Client: The target is the ribonuclease toxin immunity protein CdiI from an unclassified Stenotrophomonas: MYIQNKYLFEERPDTSNPAWIVKRYFDEVYDSGHFVHVVSLLAKRWGYTTDDVACHFPDHDSFFEEDRFEGVQFIVALPLPQPDEVVVSDAEFVAWLQESCRRYLLKHPSDEAEISEALGQLATWFIPER

The starting minibinder is: GEEERQKLAEKLWKQIKEEFAEIAKEKFEKLPKDENEILGKAKVAKGLFREMRKELRERLKEAQ

Computed backbone of the complex, before any changes:
């Protein structure tokens, strides 16, 4: 039987570290086959949700108080093990997105131009420290 | 144990996804096909994901 590696980060998460949720998110996005498209959405701060994982951005105009947070929220649908969500800073989010893209390009080097264009959307809102 | 609850959660999540599939299809089909379509899809997906997770958690409580 032929099995392809469908992970950018890890097949077996270290659930003792909340970062596993972020890694699982990007691994699920990679497995979906829509990675480049999703990068373009995330870089514009448009959330993207699969059947099993989600990345949510705050919406301070929302009726729902759970939308009024600071940073970027990553969620897994299955609540076991706990925790099943983590909120990271905008800077941490950008770093995770860039690392995900770096790993993606190791496997798909011909997509470099599309990834670069998608990541270029970060400049519309993200101001690096210094 | 914990492995059995994880497998139950996986089973229930699959069932919930199937139960919500027609509602999801209808909500996505109602979205305007204009420059705001992608944002609209993101908002619908966010709401559905939250509703489905709430249902999963409730069913897991009922199964204790």
């Amino acid at each position: 039987m032929y099995i392809q590696n469908k992970y950018l980060f890890e097949e077996r998460p270290d659930t003792s570290n909340p970062a596993w949720i972020v890694k699982r998110y990007f691994d699920e996005v990679y497995d979906s086959g829509h990675f480049v498209h999703v990068v373009s959405l995330l870089a514009k701060r448009w959330g993207y949700t699969t059947d099993d994982v989600a990345c949510h951005f705050p919406d301070h105009d929302s009726f729902f108080e759970e939308d009024r947070f600071e940073g970027v929220q990553f969620i897994v649908a299955l609540p076991l093990p706990q925790p099943d969500e983590v909120v990271v800073s905008d800077a941490e989010f950008v770093a995770w997105l860039q690392e995900s893209c770096r790993r993606y390009l190791l496997k798909h080097p011909s997509d470099e131009a599309e990834i670069s264009e998608a990541l270029g959307q970060l400049a519309t809102w993200f101001i690096p420290e210094r | 144990g914990e492995e059995e609850r994880q497998k139950l959660a996986e089973k229930l999540w699959k069932q919930i996804k199937e139960e919500f599939a027609e509602i999801a299809k209808e909500k996505f089909e109602k979205l305007p096909k204009d420059e705001n379509e992608i944002l609209g899809k993101a908002k619908v997906a966010k709401g559905l994901f939250r509703e489905m997770r709430k249902e999963l958690r409730e069913r897991l409580k009922e199964a204790q």

Consultant: All structures and binding changes here are computed predictions, unconfirmed by measurement.

Client: The first candidate puts aspartate in place of Glu2, tyrosine in place of Arg53 and phenylalanine in place of Leu60. Glu2 has no steady contact, Arg53 meets target Ile75, Ala77 and Asp84, and Leu60 touches target Pro79. Good idea or bad?

Consultant: Bad; predicted binding drops. No reliable pose emerges. Losing the salt bridge to target Asp84 may matter, though the replacements aren't separated.

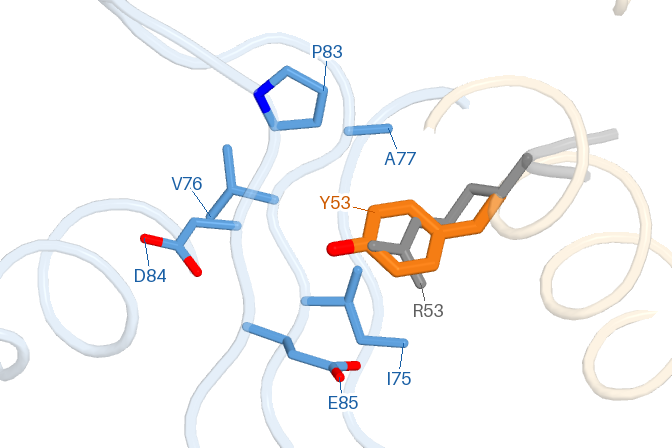
Tyrosine (orange) in place of Arg53 (gray), with target Ile75, Ala77 and Asp84 (blue). In every panel, a dashed line is a polar contact in that particular model; a bond that most other predictions lack is treated as absent in the text.

Client: Take leucine in place of Ala9, lysine in place of Arg50 and asparagine in place of Arg53. Ala9 grazes target Leu78 and Pro79; the arginines pair with target Asp67 and Asp84, respectively. Is this a poorer binder?

Consultant: Yes, far poorer in prediction, with no dependable pose. Disturbing both salt bridges is a plausible cause.

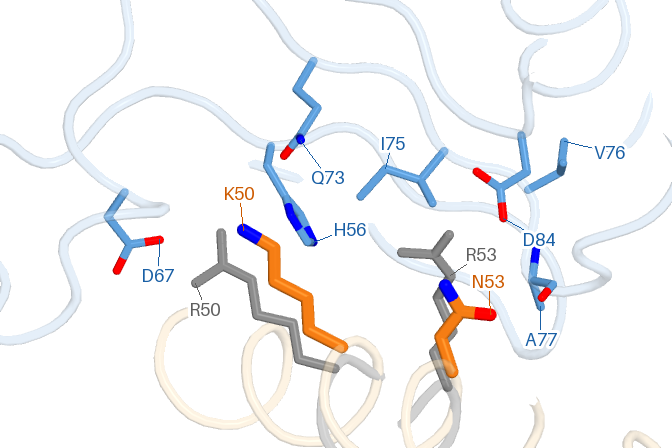
Lysine and asparagine in place of Arg50 and Arg53, with target Asp67 and Asp84.

Client: Identify the impact of lysine in place of Phe49 and tyrosines in place of Arg53 and Arg57. Phe49 nestles among target Thr49, Asp52, Val53, Ala54, Ile75 and Ala77; both arginines pair with target Asp84.

Consultant: Computed binding strength decreases sharply, and the pose is uncertain. Burying a charge in that largely nonpolar patch while removing salt bridges is probably costly.

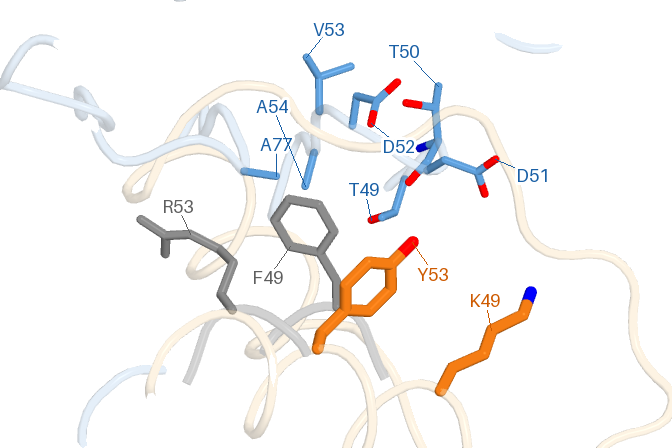
Lysine and tyrosine in place of Phe49 and Arg53, with target Thr49, Val53 and Ala77.

Client: How would leucine in place of Trp13, glutamate in place of Lys43 and arginine in place of Met52 change the interaction? Only Trp13 has steady contacts, hydrogen-bonding to target Asp52 and the Asp51 backbone and touching target Ala77 and Leu78.

Consultant: They are predicted to strengthen it, and all carry forward. Leu13 keeps the nonpolar contacts, while Arg52 forms a salt bridge with target Asp51, perhaps outweighing the lost hydrogen bonds.

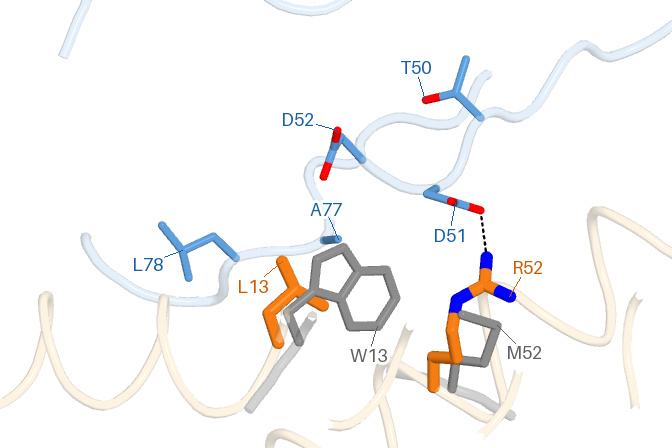
Leucine and arginine in place of Trp13 and Met52, with target Asp51, Ala77 and Leu78.

Client: True or false: asparagine in place of Arg50, which now pairs with target Glu66 and Asp67, loosens binding.

Consultant: True; modelled binding is much weaker, without a trustworthy pose. Short, neutral asparagine presumably cannot satisfy that acidic patch.

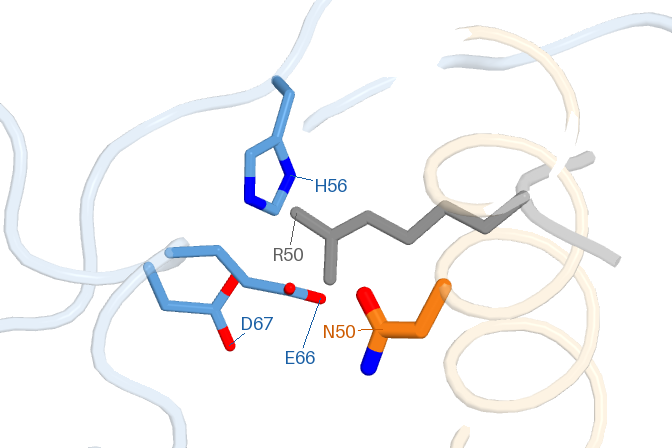
Asparagine in place of Arg50, with target His56, Glu66 and Asp67.

Client: Is binding lower or higher with asparagine in place of Ala42, which just brushes target Gly47?

Consultant: Higher, by prediction, so Asn42 is kept. It hydrogen-bonds to that glycine's backbone, which alanine's methyl group cannot do, likely explaining the gain.

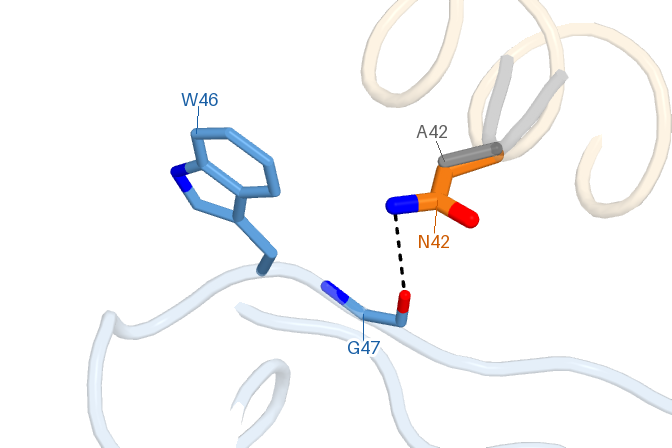
Asparagine in place of Ala42, with target Trp46 and Gly47.

Client: Consider valine in place of Lys17, aspartate in place of Asn42, asparagine in place of Arg50 and isoleucine in place of Leu56. Their respective target partners are Asp51 and Asp52; Gly47; Glu66 and Asp67; and Pro79. Good idea or bad?

Consultant: Bad; expected affinity plunges, and no convincing pose remains. Asn50 is already damaging alone, and extra negative charge may repel this acidic surface.

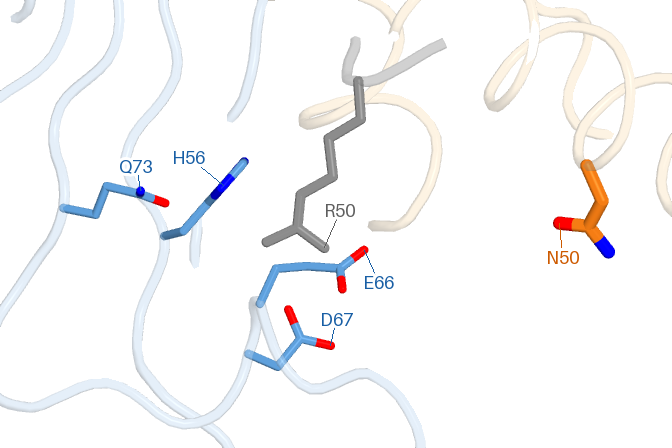
Asparagine in place of Arg50, with target Glu66, Asp67 and Gln73.

Client: Is the binder poorer with isoleucine in place of Leu8, tryptophan in place of Leu13, glutamine in place of Asn36 and arginine in place of Gly47? Only Leu13 steadily touches the target, at Ala77 and Leu78.

Consultant: Yes, it is predicted to be far poorer. Trp13 hydrogen-bonds to target Asp52, and Arg47 reaches target Phe64, Glu66 and Asp67. However, binder Ile38, Asn42 and Ala45 lose target Trp46, Gly47 and Thr49, which may cost more.

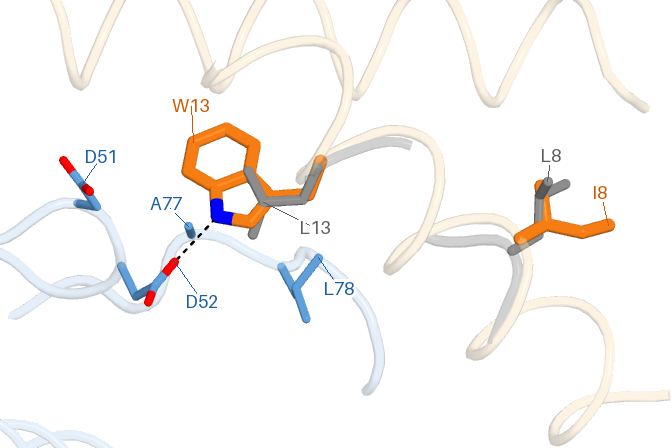
Tryptophan and isoleucine in place of Leu13 and Leu8, with target Asp52, Ala77 and Leu78.

Client: Identify the impact of valine in place of Leu31, threonine in place of Ile38, isoleucine in place of Val44 and lysine in place of Glu58. Only Ile38 has steady partners, target Leu41 and Trp46.

Consultant: Predicted binding strength increases, making this the best design so far. Thr38 keeps both partners and binder Arg50 gains contact with target His56, but no single replacement clearly explains the improvement.

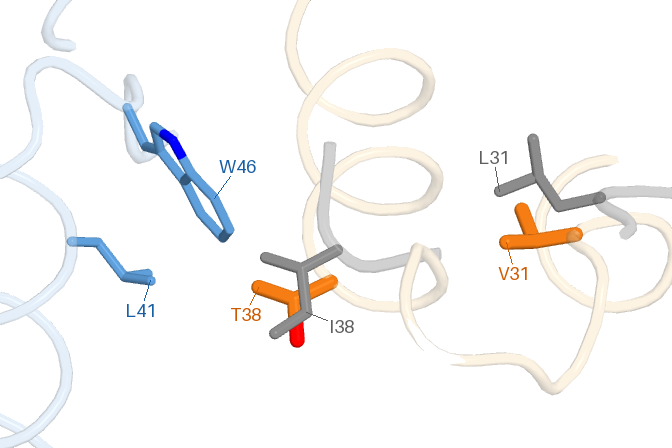
Threonine and valine in place of Ile38 and Leu31, with target Leu41 and Trp46.

Client: How would leucine in place of Gln6, tryptophan in place of Leu13 and methionine in place of Arg52 change things? Gln6 hydrogen-bonds to target Leu80's backbone, Leu13 rests against target Ala77 and Leu78, and Arg52 pairs with target Asp51.

Consultant: They would weaken the modelled interaction. Trp13 regains its bond to target Asp52, apparently too little to offset the lost backbone bond and salt bridge.

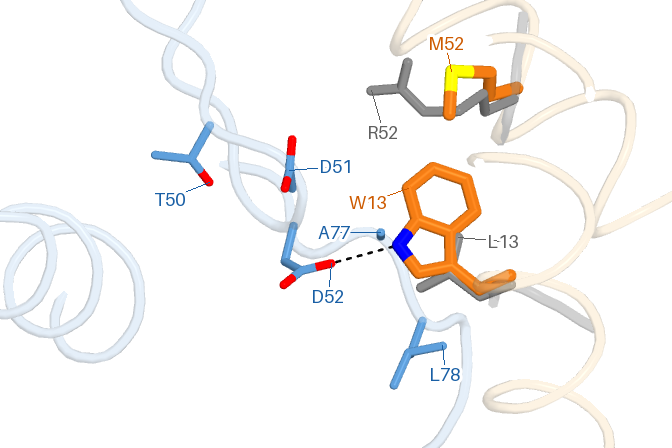
Tryptophan and methionine in place of Leu13 and Arg52, with target Asp51 and Asp52.

Client: True or false: alanine in place of Gly40, which lacks steady target contact, loosens binding.

Consultant: False; computed binding is roughly equal. Alanine finds no partner either, and Gly40 stays.

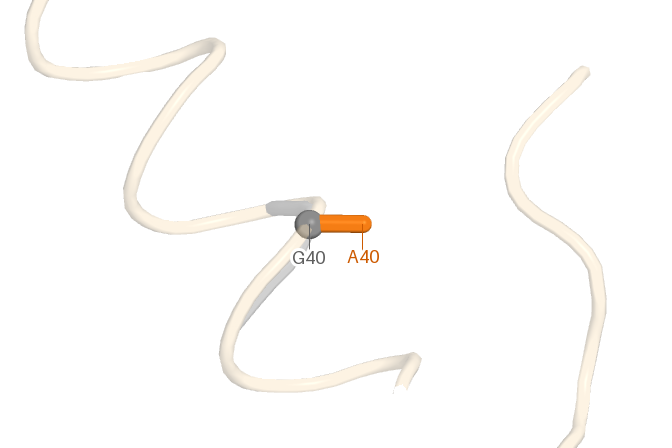
Alanine in place of Gly40, with no target residue nearby.

Client: Is binding lower or higher with tyrosine in place of Glu10, glutamate in place of Arg52 and leucine in place of Arg57? Glu10 touches target Leu78, Arg52 pairs with target Asp51, and Arg57 meets target Pro79 and Asp84.

Consultant: Much lower, in prediction. The binder shifts, none of the new residues holds a contact, and its Lys17 loses target Asp52. Poorer charge matching probably contributes.

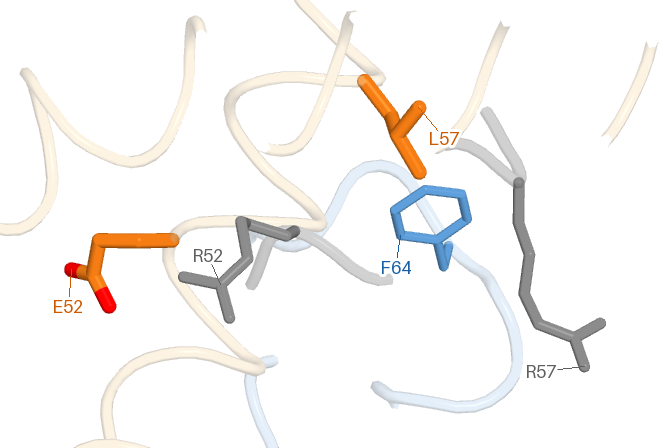
Leucine and glutamate in place of Arg57 and Arg52, with target Phe64.

Client: What about isoleucine in place of Glu55, which has no steady target partner: good idea or bad?

Consultant: Bad; predicted binding drops. Ile55 has no partner either, and contacts elsewhere are both gained and lost, leaving the cause unclear.

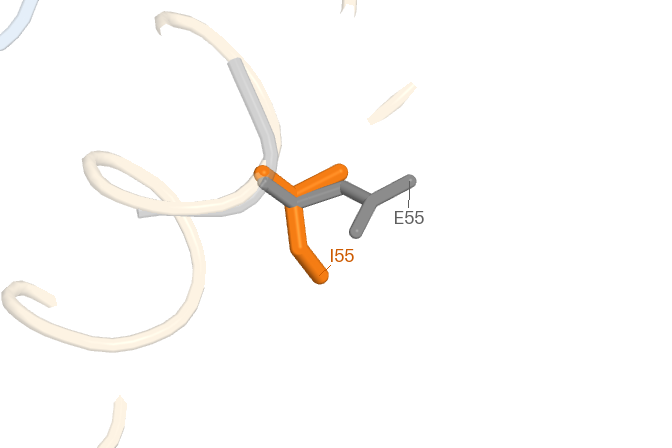
Isoleucine in place of Glu55, with no target residue nearby.

Client: Is the binder poorer with alanine in place of Leu39, methionine in place of Arg53 and phenylalanine in place of Arg57? Leu39 touches target Trp46; between them, the arginines meet target Ile75, Pro79 and Asp84.

Consultant: Yes, far poorer as modelled, with no reliable pose. Nonpolar side chains cannot form salt bridges to target Asp84, a likely factor.

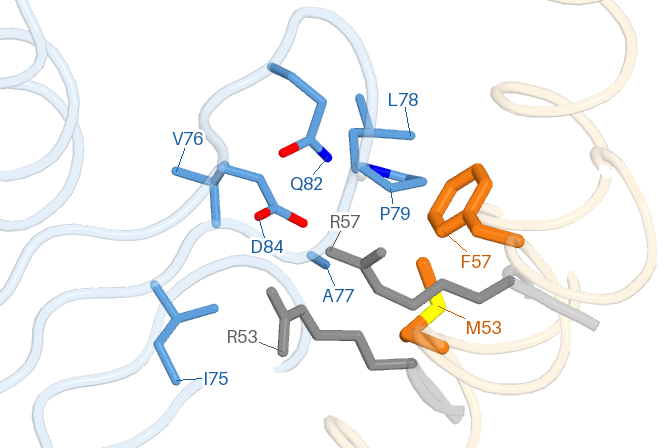
Methionine and phenylalanine in place of Arg53 and Arg57, with target Ile75, Pro79 and Asp84.

Client: Identify the impact of lysine in place of Arg53, which lies against target Ile75 and pairs with target Asp84.

Consultant: Expected binding strength decreases greatly. Lys53 keeps both contacts and adds hydrogen bonds to the target's Val76 and Ala77 backbone, but binder Glu10 and Leu13 lose their packing. Arginine's shape may matter beyond its charge.

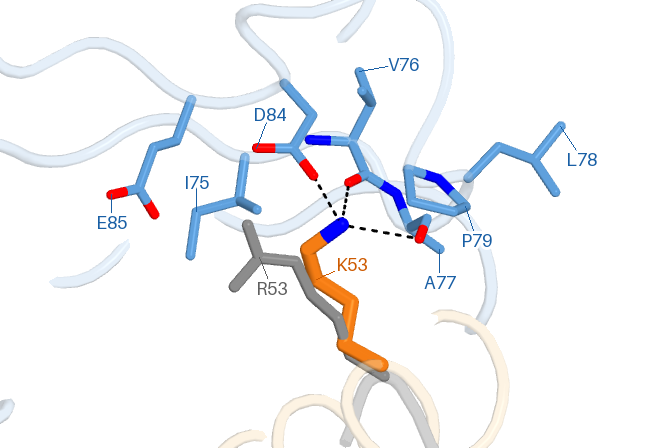
Lysine in place of Arg53, with target Ile75, Val76, Ala77 and Asp84.

Client: How would tryptophan in place of Leu13, lysine in place of Glu43, valine in place of Ile44 and methionine in place of Arg52 change the interaction? Leu13 touches target Ala77 and Leu78, Arg52 pairs with target Asp51, and the others lack steady contacts.

Consultant: They are expected to weaken it. Again, Trp13's bond to target Asp52 seems not to repay the missing salt bridge.

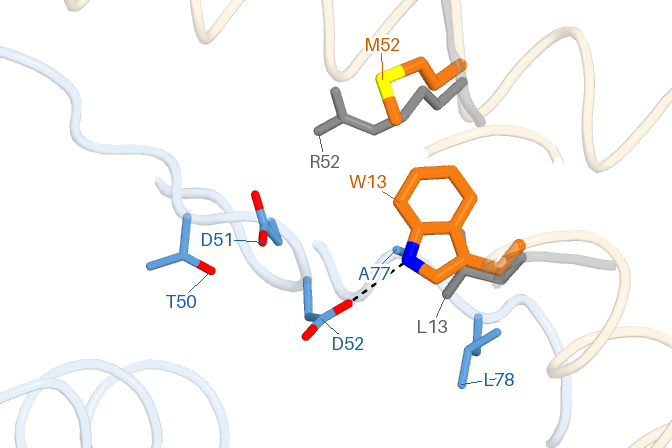
Tryptophan and methionine in place of Leu13 and Arg52, with target Asp51, Asp52 and Leu78.

Client: Take isoleucine in place of Arg5, threonine in place of Ala9, phenylalanine in place of Arg52 and alanine in place of Leu56. Arg5 and Ala9 skim the target loop around Leu80, Arg52 pairs with target Asp51, and Leu56 touches target Pro79. True or false: this binds less tightly.

Consultant: True, far less tightly by prediction, and the pose is uncertain. Losing the salt bridge and leucine's bulk could both contribute.

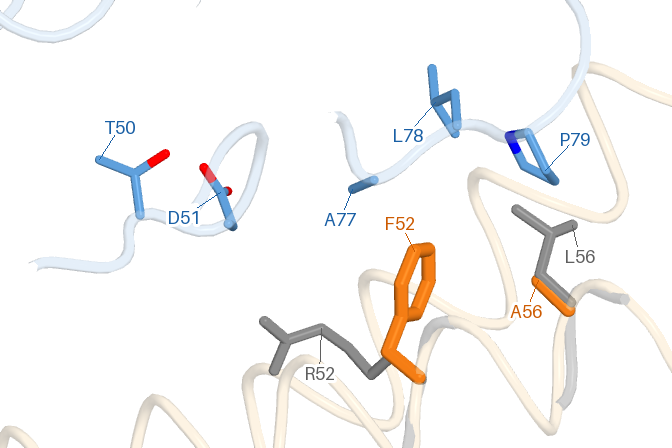
Phenylalanine and alanine in place of Arg52 and Leu56, with target Asp51 and Pro79.

Client: Which design is best overall?

Consultant: The one carrying Leu13, Val31, Thr38, Asn42, Glu43, Ile44, Arg52 and Lys58, with a confidently modelled interface and far better predicted binding than the start: GEEERQKLAEKLLKQIKEEFAEIAKEKFEKVPKDENETLGKNEIAKGLFRERRKELRKRLKEAQ

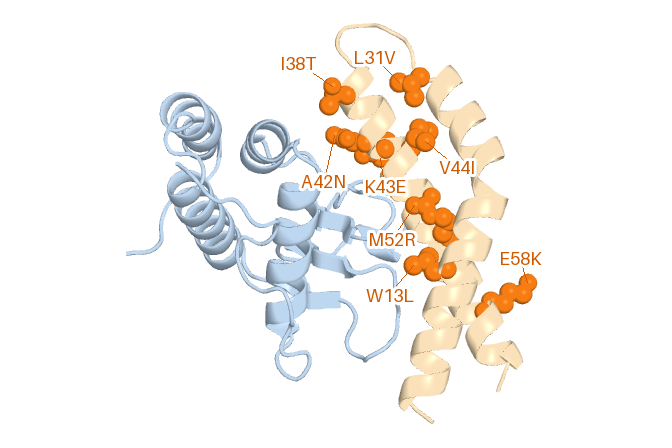
The final complex, with the target pale blue, the binder pale orange and changed side chains as orange spheres.

Client: What does this target want from a binder?

Consultant: The predictions favor an aromatic Phe49 flanked by positive charges: Lys46 and Arg50 for target Asp67, Arg52 for target Asp51, Lys17 for target Asp52, and Arg53 and Arg57 for target Asp84. They also favor Asn42 bonding to target Gly47's backbone, and leucines at binder positions 13, 56 and 60 along the target's Ala77 to Pro79 loop. Single replacements support Asn42, Arg50 and Arg53; the rest is inferred from contacts and combined changes. Avoid removing those arginines, even for lysine at 53, putting charge at 49, or gaining new contacts at the expense of established ones.